Designing a Minibinder Against Ribosomal Protein uS8

A methionine sits in a loop of small ribosomal subunit protein uS8, offering a flexible, nonpolar side chain to whatever approaches. This protein is our target, and we begin with a helical minibinder of 75 residues.

The target sequence is: MSVNDPIADMLTRIRNGIMAGHAMVAMPSSKIKVEIARILKEEGYIEDYEVAEEAENSARKVLRLKLKYVGERRQRKPVITGLERVSKPGRRIYTPKSEIPWVLSGMGIAILSTPKGVMTGQQARKLGVGGEILCKVW

The starting binder sequence is: MNEEDKIYFRRAKADFEQIVKENKGLSKEEIAKKLRERALILKAILDNKKDKKEKERLKKIVEKVLDEVLKKLFQ

A model of the two together, with the target as the first chain:
């Protein structure tokens, strides 16, 4: 808990793993990070995720994401093309249900924290809720 | 094609056209390679959808958009 913005840290670790071509990235687990990972998997941006104990009998848990690529070994391309932290501590960004943000090029997603849970902007629109825009992924 | 499919089509087309714009300095063949790579990425994203009919429908839209943009590129 030494990070002022755990979501920004999560996105940075994903970005660094992609840049390095790693199969997996790891980070300290938290409920919000697990919910973001769930959406990334459901929306097809990562292959999988898991939560495991950091060490035997440890109360600390590690979140691991299996990054997703397409193509052949050396020529493979990451499925995640970009990541943006939108809402930050001290500058929270909210969107009403009537204004769904579009991610660059129109094919990405926005991940929102809403009264009905963490979900995509499209899901929030369908449910008629607004929320805090956590990040954008494309 | 229903309204959601039309929206998906327009979003995908904007995505592919941005690739063409950003890569004007490359040969048409190199731009086509990048477009095909993006189509593979979009289809890989769709592979996680649980609704099989929706997945296949949207994959066909990706291919239709790709074909339209490629035809325009090689005009």

That methionine is target Met107, and at the outset binder Tyr8, Arg11, Asp15 and Leu42 gather around it. The binder's second helix also reaches a patch that includes target Gly44, Tyr45, Lys68 and Val79. Every effect on binding described here, like every structure, comes from computation rather than experiment. Each step makes one mutation in the working design, the best binder so far, and is judged against it.

Q: What happens with N48H, in the binder's second helix?

A: Predicted binding is essentially unchanged. Binder Asn48 hydrogen bonds to target Lys68 and the backbone of Lys41, while resting against Gly44. Histidine instead bonds to the backbone of target Glu42 and lies along Glu42, Glu43 and Gly44. One polar arrangement seems to substitute for another, and Asn48 stays.

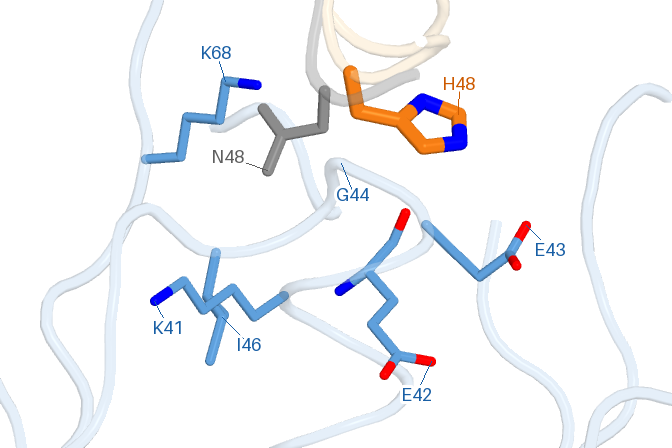
N48H near target Lys41, Glu42, Gly44 and Lys68, with the old side chain gray, the new one orange and target residues blue. Throughout, dashed lines are the polar contacts of just the one model drawn; some don't hold up in repeat predictions, and the text doesn't count them.

Q: How does I45E fare, putting a charge on the same helix?

A: It brings a large predicted loss and is dropped. Binder Ile45 nestles against target Gly44, Tyr45 and Val79. The variant cannot be placed reliably on the target, so its contacts are unknown, but stripping water from a carboxylate to cover this largely nonpolar patch is probably costly.

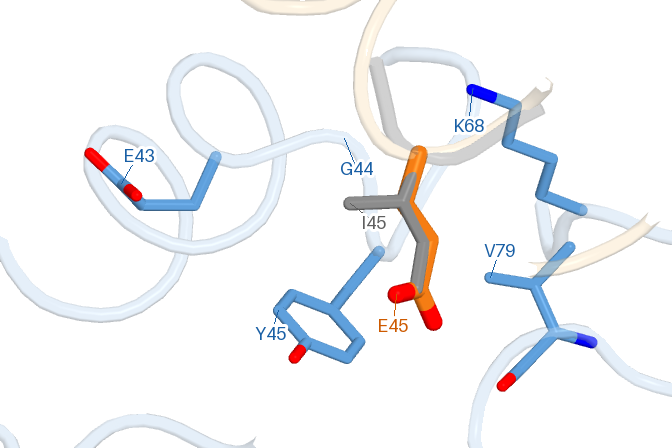
I45E, laid onto the earlier design's pose, near target Gly44, Tyr45 and Val79.

Q: And what about I45M at that position?

A: This is predicted to boost binding greatly, and it becomes the working design. Methionine meets the same target residues, Gly44, Tyr45 and Val79. Elsewhere, binder Arg11 gains hydrogen bonds to target Gln122 and the Met107 backbone, and binder Ile41 reaches target Val70. A longer, unbranched nonpolar chain may fit the patch more comfortably and let both helices settle.

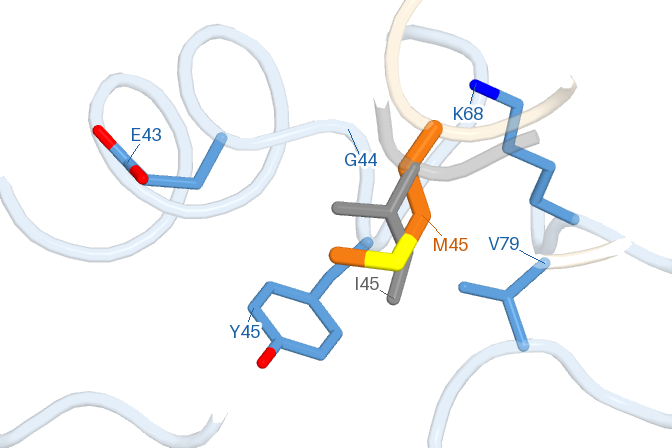
I45M beside target Gly44, Tyr45 and Val79.

Q: What does E54L do in the third helix?

A: It makes no clear difference in silico, so binder Glu54 remains. Neither glutamate nor leucine keeps a lasting contact with the target, which likely explains why so sharp a change in chemistry goes unnoticed.

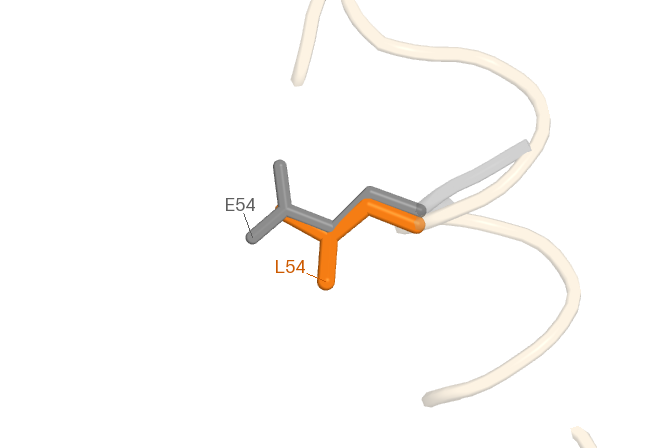
E54L, with no target residue close enough to be drawn.

Q: Suppose we shorten a side chain on the second helix with L40A?

A: The variant is predicted to bind about as well, and it is not adopted. Binder Leu40 only grazes target Val70, and alanine does the same. The extra carbons of leucine appear to contribute little to the interface.

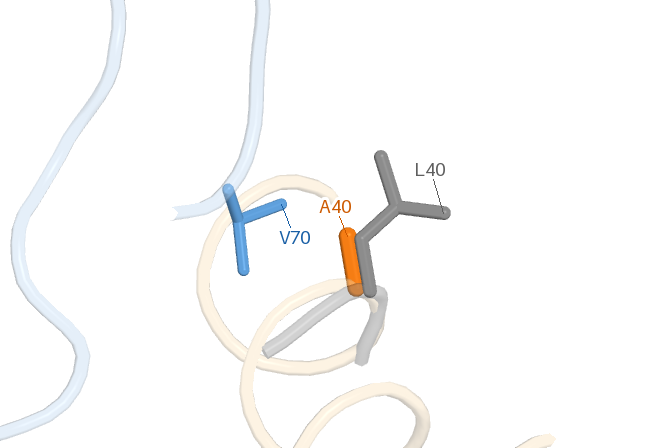
L40A next to target Val70.

Q: Turning to the first helix, what follows from Y8R?

A: It is predicted to impair binding severely. Binder Tyr8 leans on target Met107, whereas arginine finds no stable partner, and binder Arg11 also loses its hydrogen bond to the Met107 backbone. Aromatic rings pair well with methionine, and a charged, mobile chain probably prefers the solvent here. We keep Tyr8.

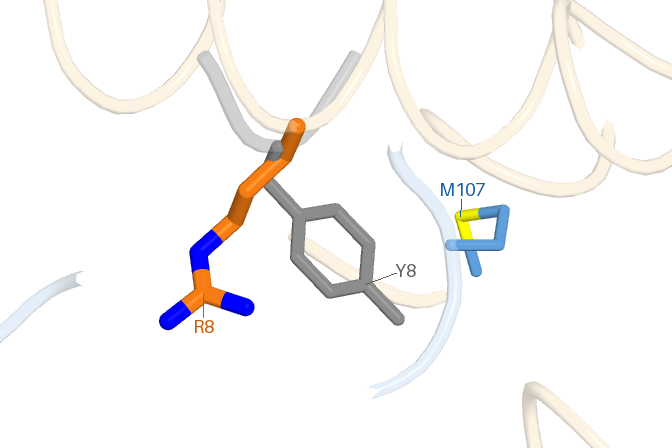
Y8R alongside target Met107.

Q: Two turns along that helix, how does D15H compare?

A: It plainly outperforms the working design in silico and is carried forward with Met45. Binder Asp15 touches target Gly106 and Met107, while histidine touches Leu104 and Met107. Binder Ala12 now meets Met107 too, although binder Arg11 gives up its contacts with that residue and binder Ile41 leaves target Val70. A ring that can stay neutral plausibly suits leucine and methionine better than a carboxylate does.

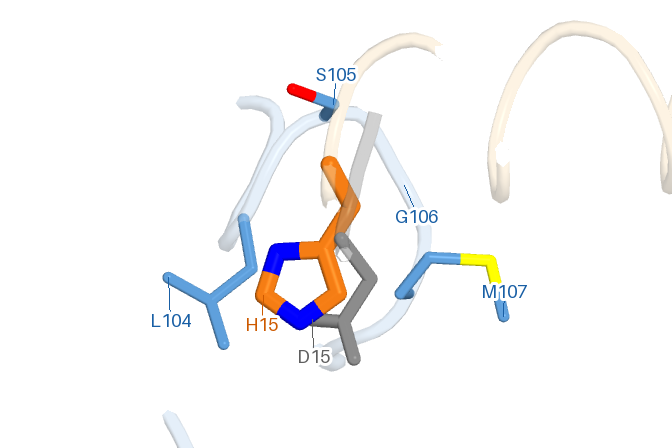
D15H by the target loop from Leu104 to Met107.

Q: What should we expect from A12R, also in the first helix?

A: The result is a large predicted loss, so binder Ala12 stays. Its methyl group sits against target Met107, and arginine trades that for a hydrogen bond to the backbone of target Gly106. Binder Ile41 regains target Val70, but binder Tyr8 and His15 part from target Met107 and Leu104, respectively. The long side chain seems to crowd its neighbors out of place.

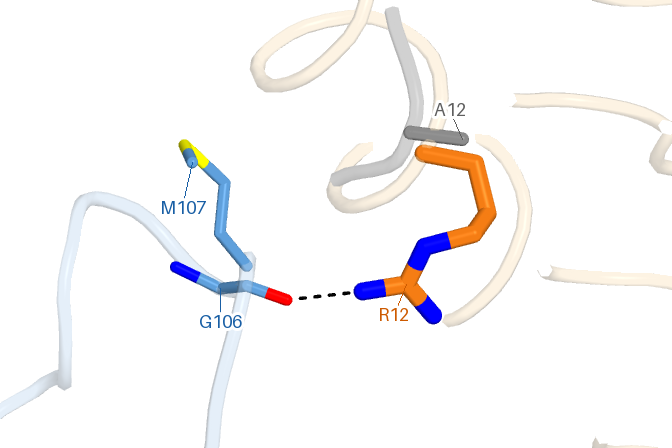
A12R near target Gly106 and Met107.

Q: Does E4G, near the start of the first helix, change anything?

A: Predicted binding holds level, and the working design stands. Binder Glu4 merely brushes target Lys126, and glycine has no persistent contact. Opposite charges can attract, but this glancing encounter appears to be worth little.

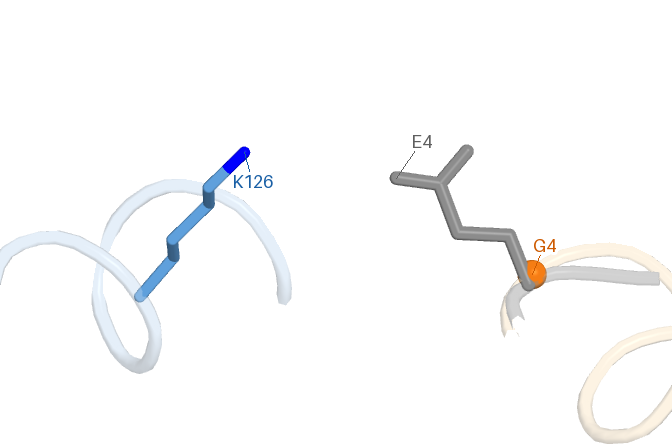
E4G with target Lys126.

Q: Where does R11Y, an aromatic ring in the first helix, leave us?

A: The variant is predicted to bind far worse and is set aside. Binder Arg11 now lies against target Trp102 and Gly106, whereas tyrosine lies against Gly106 and Met107. Binder Tyr8 and Ala12 both lose Met107, and binder His15 loses target Leu104, though binder Ile41 picks up target Val70. The rigid ring may compete for a methionine that is already well covered.

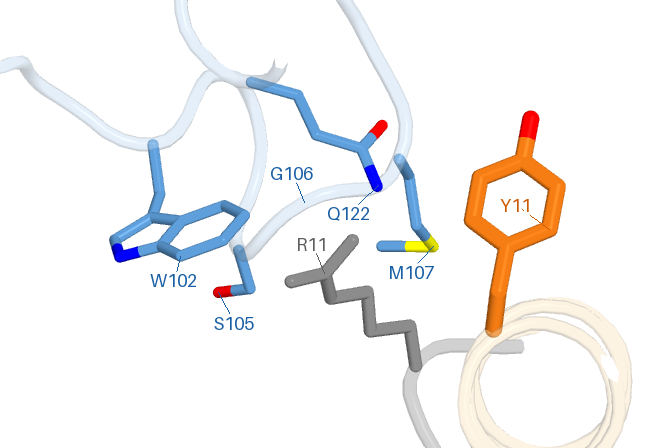
R11Y among target Trp102, Gly106, Met107 and Gln122.

Q: What comes of adding a hydroxyl to the first helix with A14S?

A: There is neither a predicted gain nor a loss to speak of. Binder Ala14 scarcely reaches target Ser105, and serine forms a hydrogen bond with it. That bond may only replace ones both groups would make with water. Ala14 is retained.

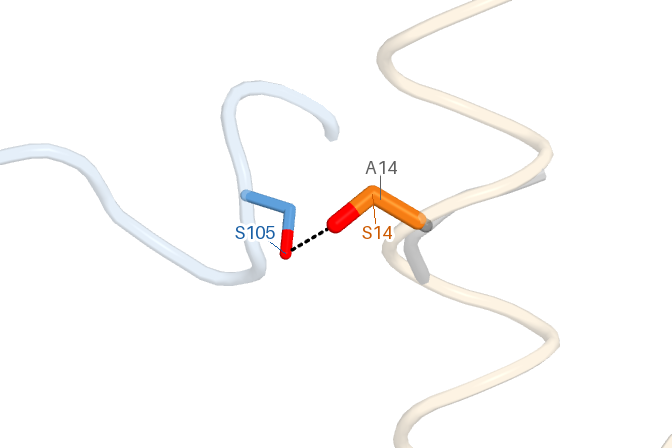
A14S beside target Ser105.

Q: How about reversing a charge on the second helix with E37R?

A: The two designs perform alike in silico, and binder Glu37 stays. Glutamate makes only faint contact with target Lys77, while arginine rests against it. Any benefit of closer contact may be offset by bringing positive charges together.

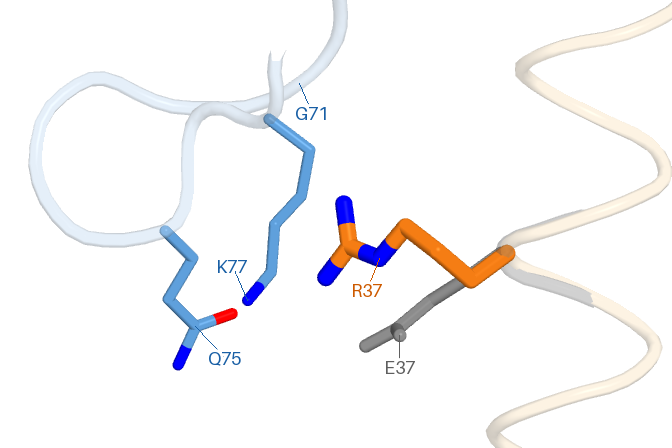
E37R near target Gly71, Gln75 and Lys77.

Q: What is the effect of I41V, which takes one carbon from the second helix?

A: It is predicted to diminish binding, so we keep binder Ile41. Both isoleucine and valine touch target Val79, and the contacts alone do not explain the difference. Perhaps the smaller side chain fills the space less completely.

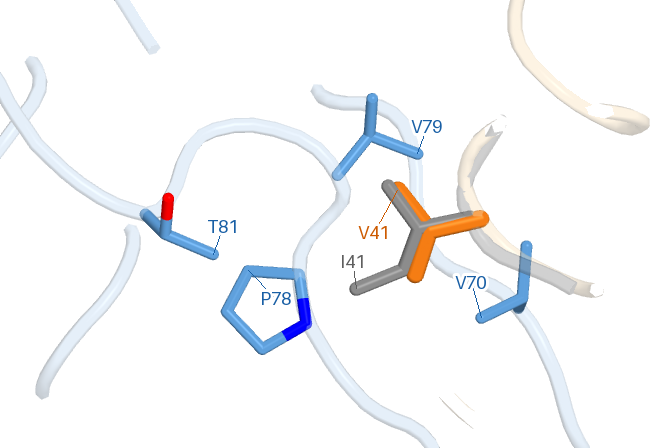
I41V among target Val70, Pro78, Val79 and Thr81.

Q: One turn further on, how does A44W do?

A: It underperforms by a wide margin in silico and is discarded. Binder Ala44 hydrogen bonds through its backbone to target Lys68. Tryptophan preserves that bond and adds contact with target Val70, so no lost interaction accounts for the result. The bulky ring may be hard to accommodate where the helix runs so close to the target.

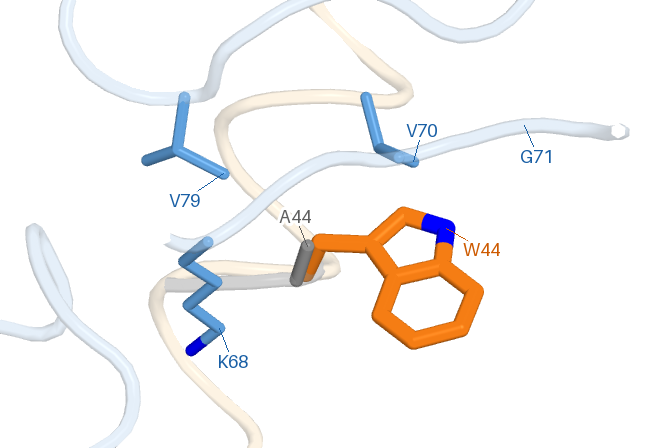
A44W with target Lys68, Val70 and Val79.

Q: What happens when R38P goes into the second helix?

A: It is predicted to impair binding heavily and is not kept. Binder Arg38 lightly skirts target Thr81, Leu104 and Met107, while proline holds no regular contact. Target Met107 also loses binder Ala12 and meets binder Arg11 instead. Proline lacks the backbone hydrogen that a helix uses for bonding, so distortion may compound the removal of arginine.

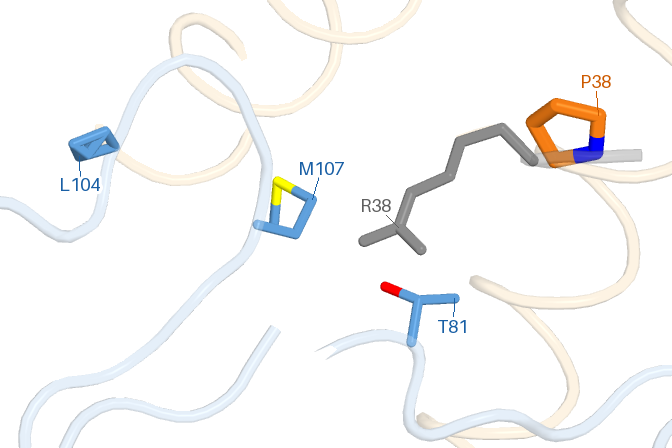
R38P near target Thr81, Leu104 and Met107.

Q: Back on the first helix, what do we make of R11N?

A: Predicted binding is about the same, and binder Arg11 remains. Asparagine touches target Ser105 and Met107 in place of Trp102 and Gly106, leaving the other binder contacts intact. Arginine thus seems dispensable, and the trouble with tyrosine more likely lies in its disturbance of the neighbors.

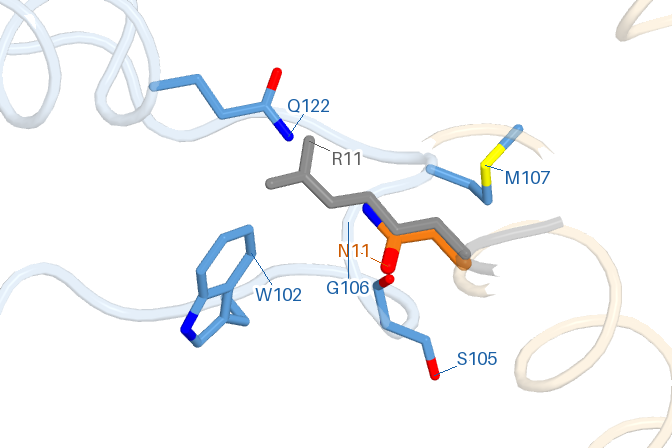
R11N among target Trp102, Ser105, Gly106 and Met107.

Q: How does the second helix of the present working design take M45E?

A: A large predicted loss follows, and binder Met45 stays. Glutamate is modelled against the same target residues as methionine: Gly44, Tyr45 and Val79. With the partners unchanged, the likely cause is chemical. As with I45E, a negative charge is brought to a mostly nonpolar surface, with target Glu43 nearby.

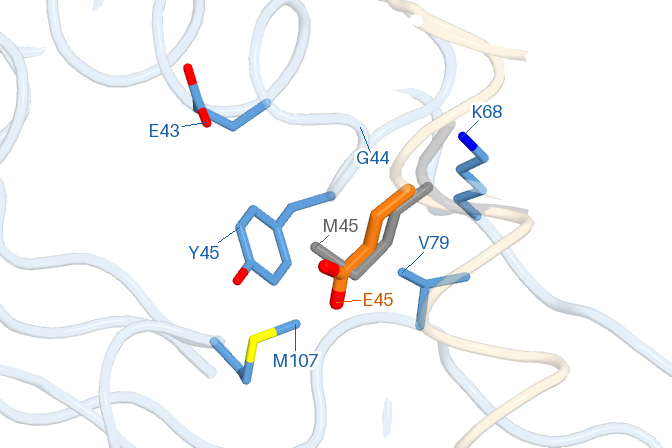
M45E beside target Glu43, Gly44, Tyr45 and Val79.

Q: What does A12V, a modest enlargement on the first helix, bring?

A: The variant is predicted to bind worse, so binder Ala12 is kept. Valine still touches target Met107, and the contacts give no direct explanation. Taken with the larger loss for arginine, this step suggests there is little room beyond a methyl group.

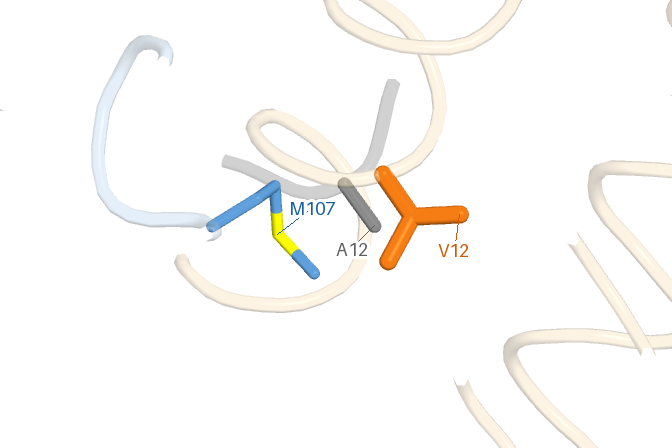
A12V against target Met107.

Q: And if the second helix receives a small polar residue through R38S?

A: This is predicted to diminish binding, though less than proline does, and it is dropped. Serine gives up the light contacts of binder Arg38 with target Thr81, Leu104 and Met107. Again binder Arg11 replaces binder Ala12 against Met107. The shared pattern suggests that Arg38 helps hold the interface in register, although serine's weaker preference for helices may also matter.

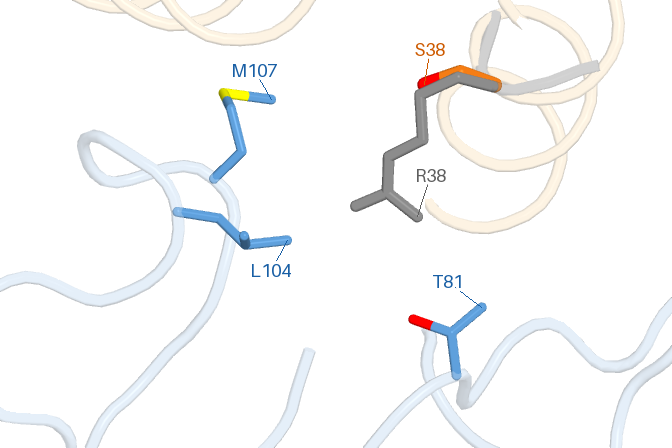
R38S with target Thr81, Leu104 and Met107.

The best design overall carries I45M and D15H. It is predicted to bind far better than the starting binder, and its interface is modelled with confidence.

Its sequence is: MNEEDKIYFRRAKAHFEQIVKENKGLSKEEIAKKLRERALILKAMLDNKKDKKEKERLKKIVEKVLDEVLKKLFQ

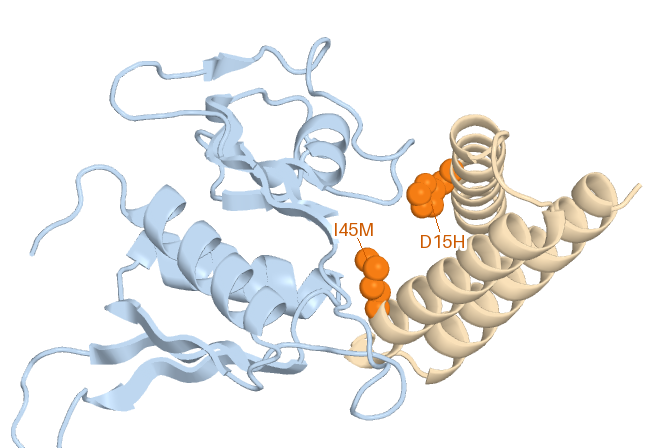
The whole final complex, with the target pale blue, the binder pale orange and the side chains changed by D15H and I45M as orange spheres.

So what does this target want from a binder? Around target Met107, the predictions favor a close, largely uncharged enclosure: an aromatic ring at binder position 8, a small alanine at 12, and histidine over aspartate at 15, where it also reaches target Leu104. Binder Leu42 joins that enclosure, though no step tests it. Binder position 11 accepts arginine or asparagine, and binder Arg38 is worth keeping despite its faint contacts.

At target Gly44, Tyr45 and Val79, the predictions favor a flexible nonpolar side chain at binder position 45, with methionine well ahead of isoleucine. Beside it they prefer isoleucine to valine at 41 and alanine to tryptophan at 44, whose backbone bonds to target Lys68. Either asparagine or histidine can supply hydrogen bonding at binder position 48.

In the binder, the predictions argue against glutamate at 45, arginine at 8, tyrosine at 11, added bulk at 12 or 44, and proline or serine at 38. The mutations tried at peripheral positions 4, 14, 37, 40 and 54 leave predicted binding much as it is, even when they add a contact.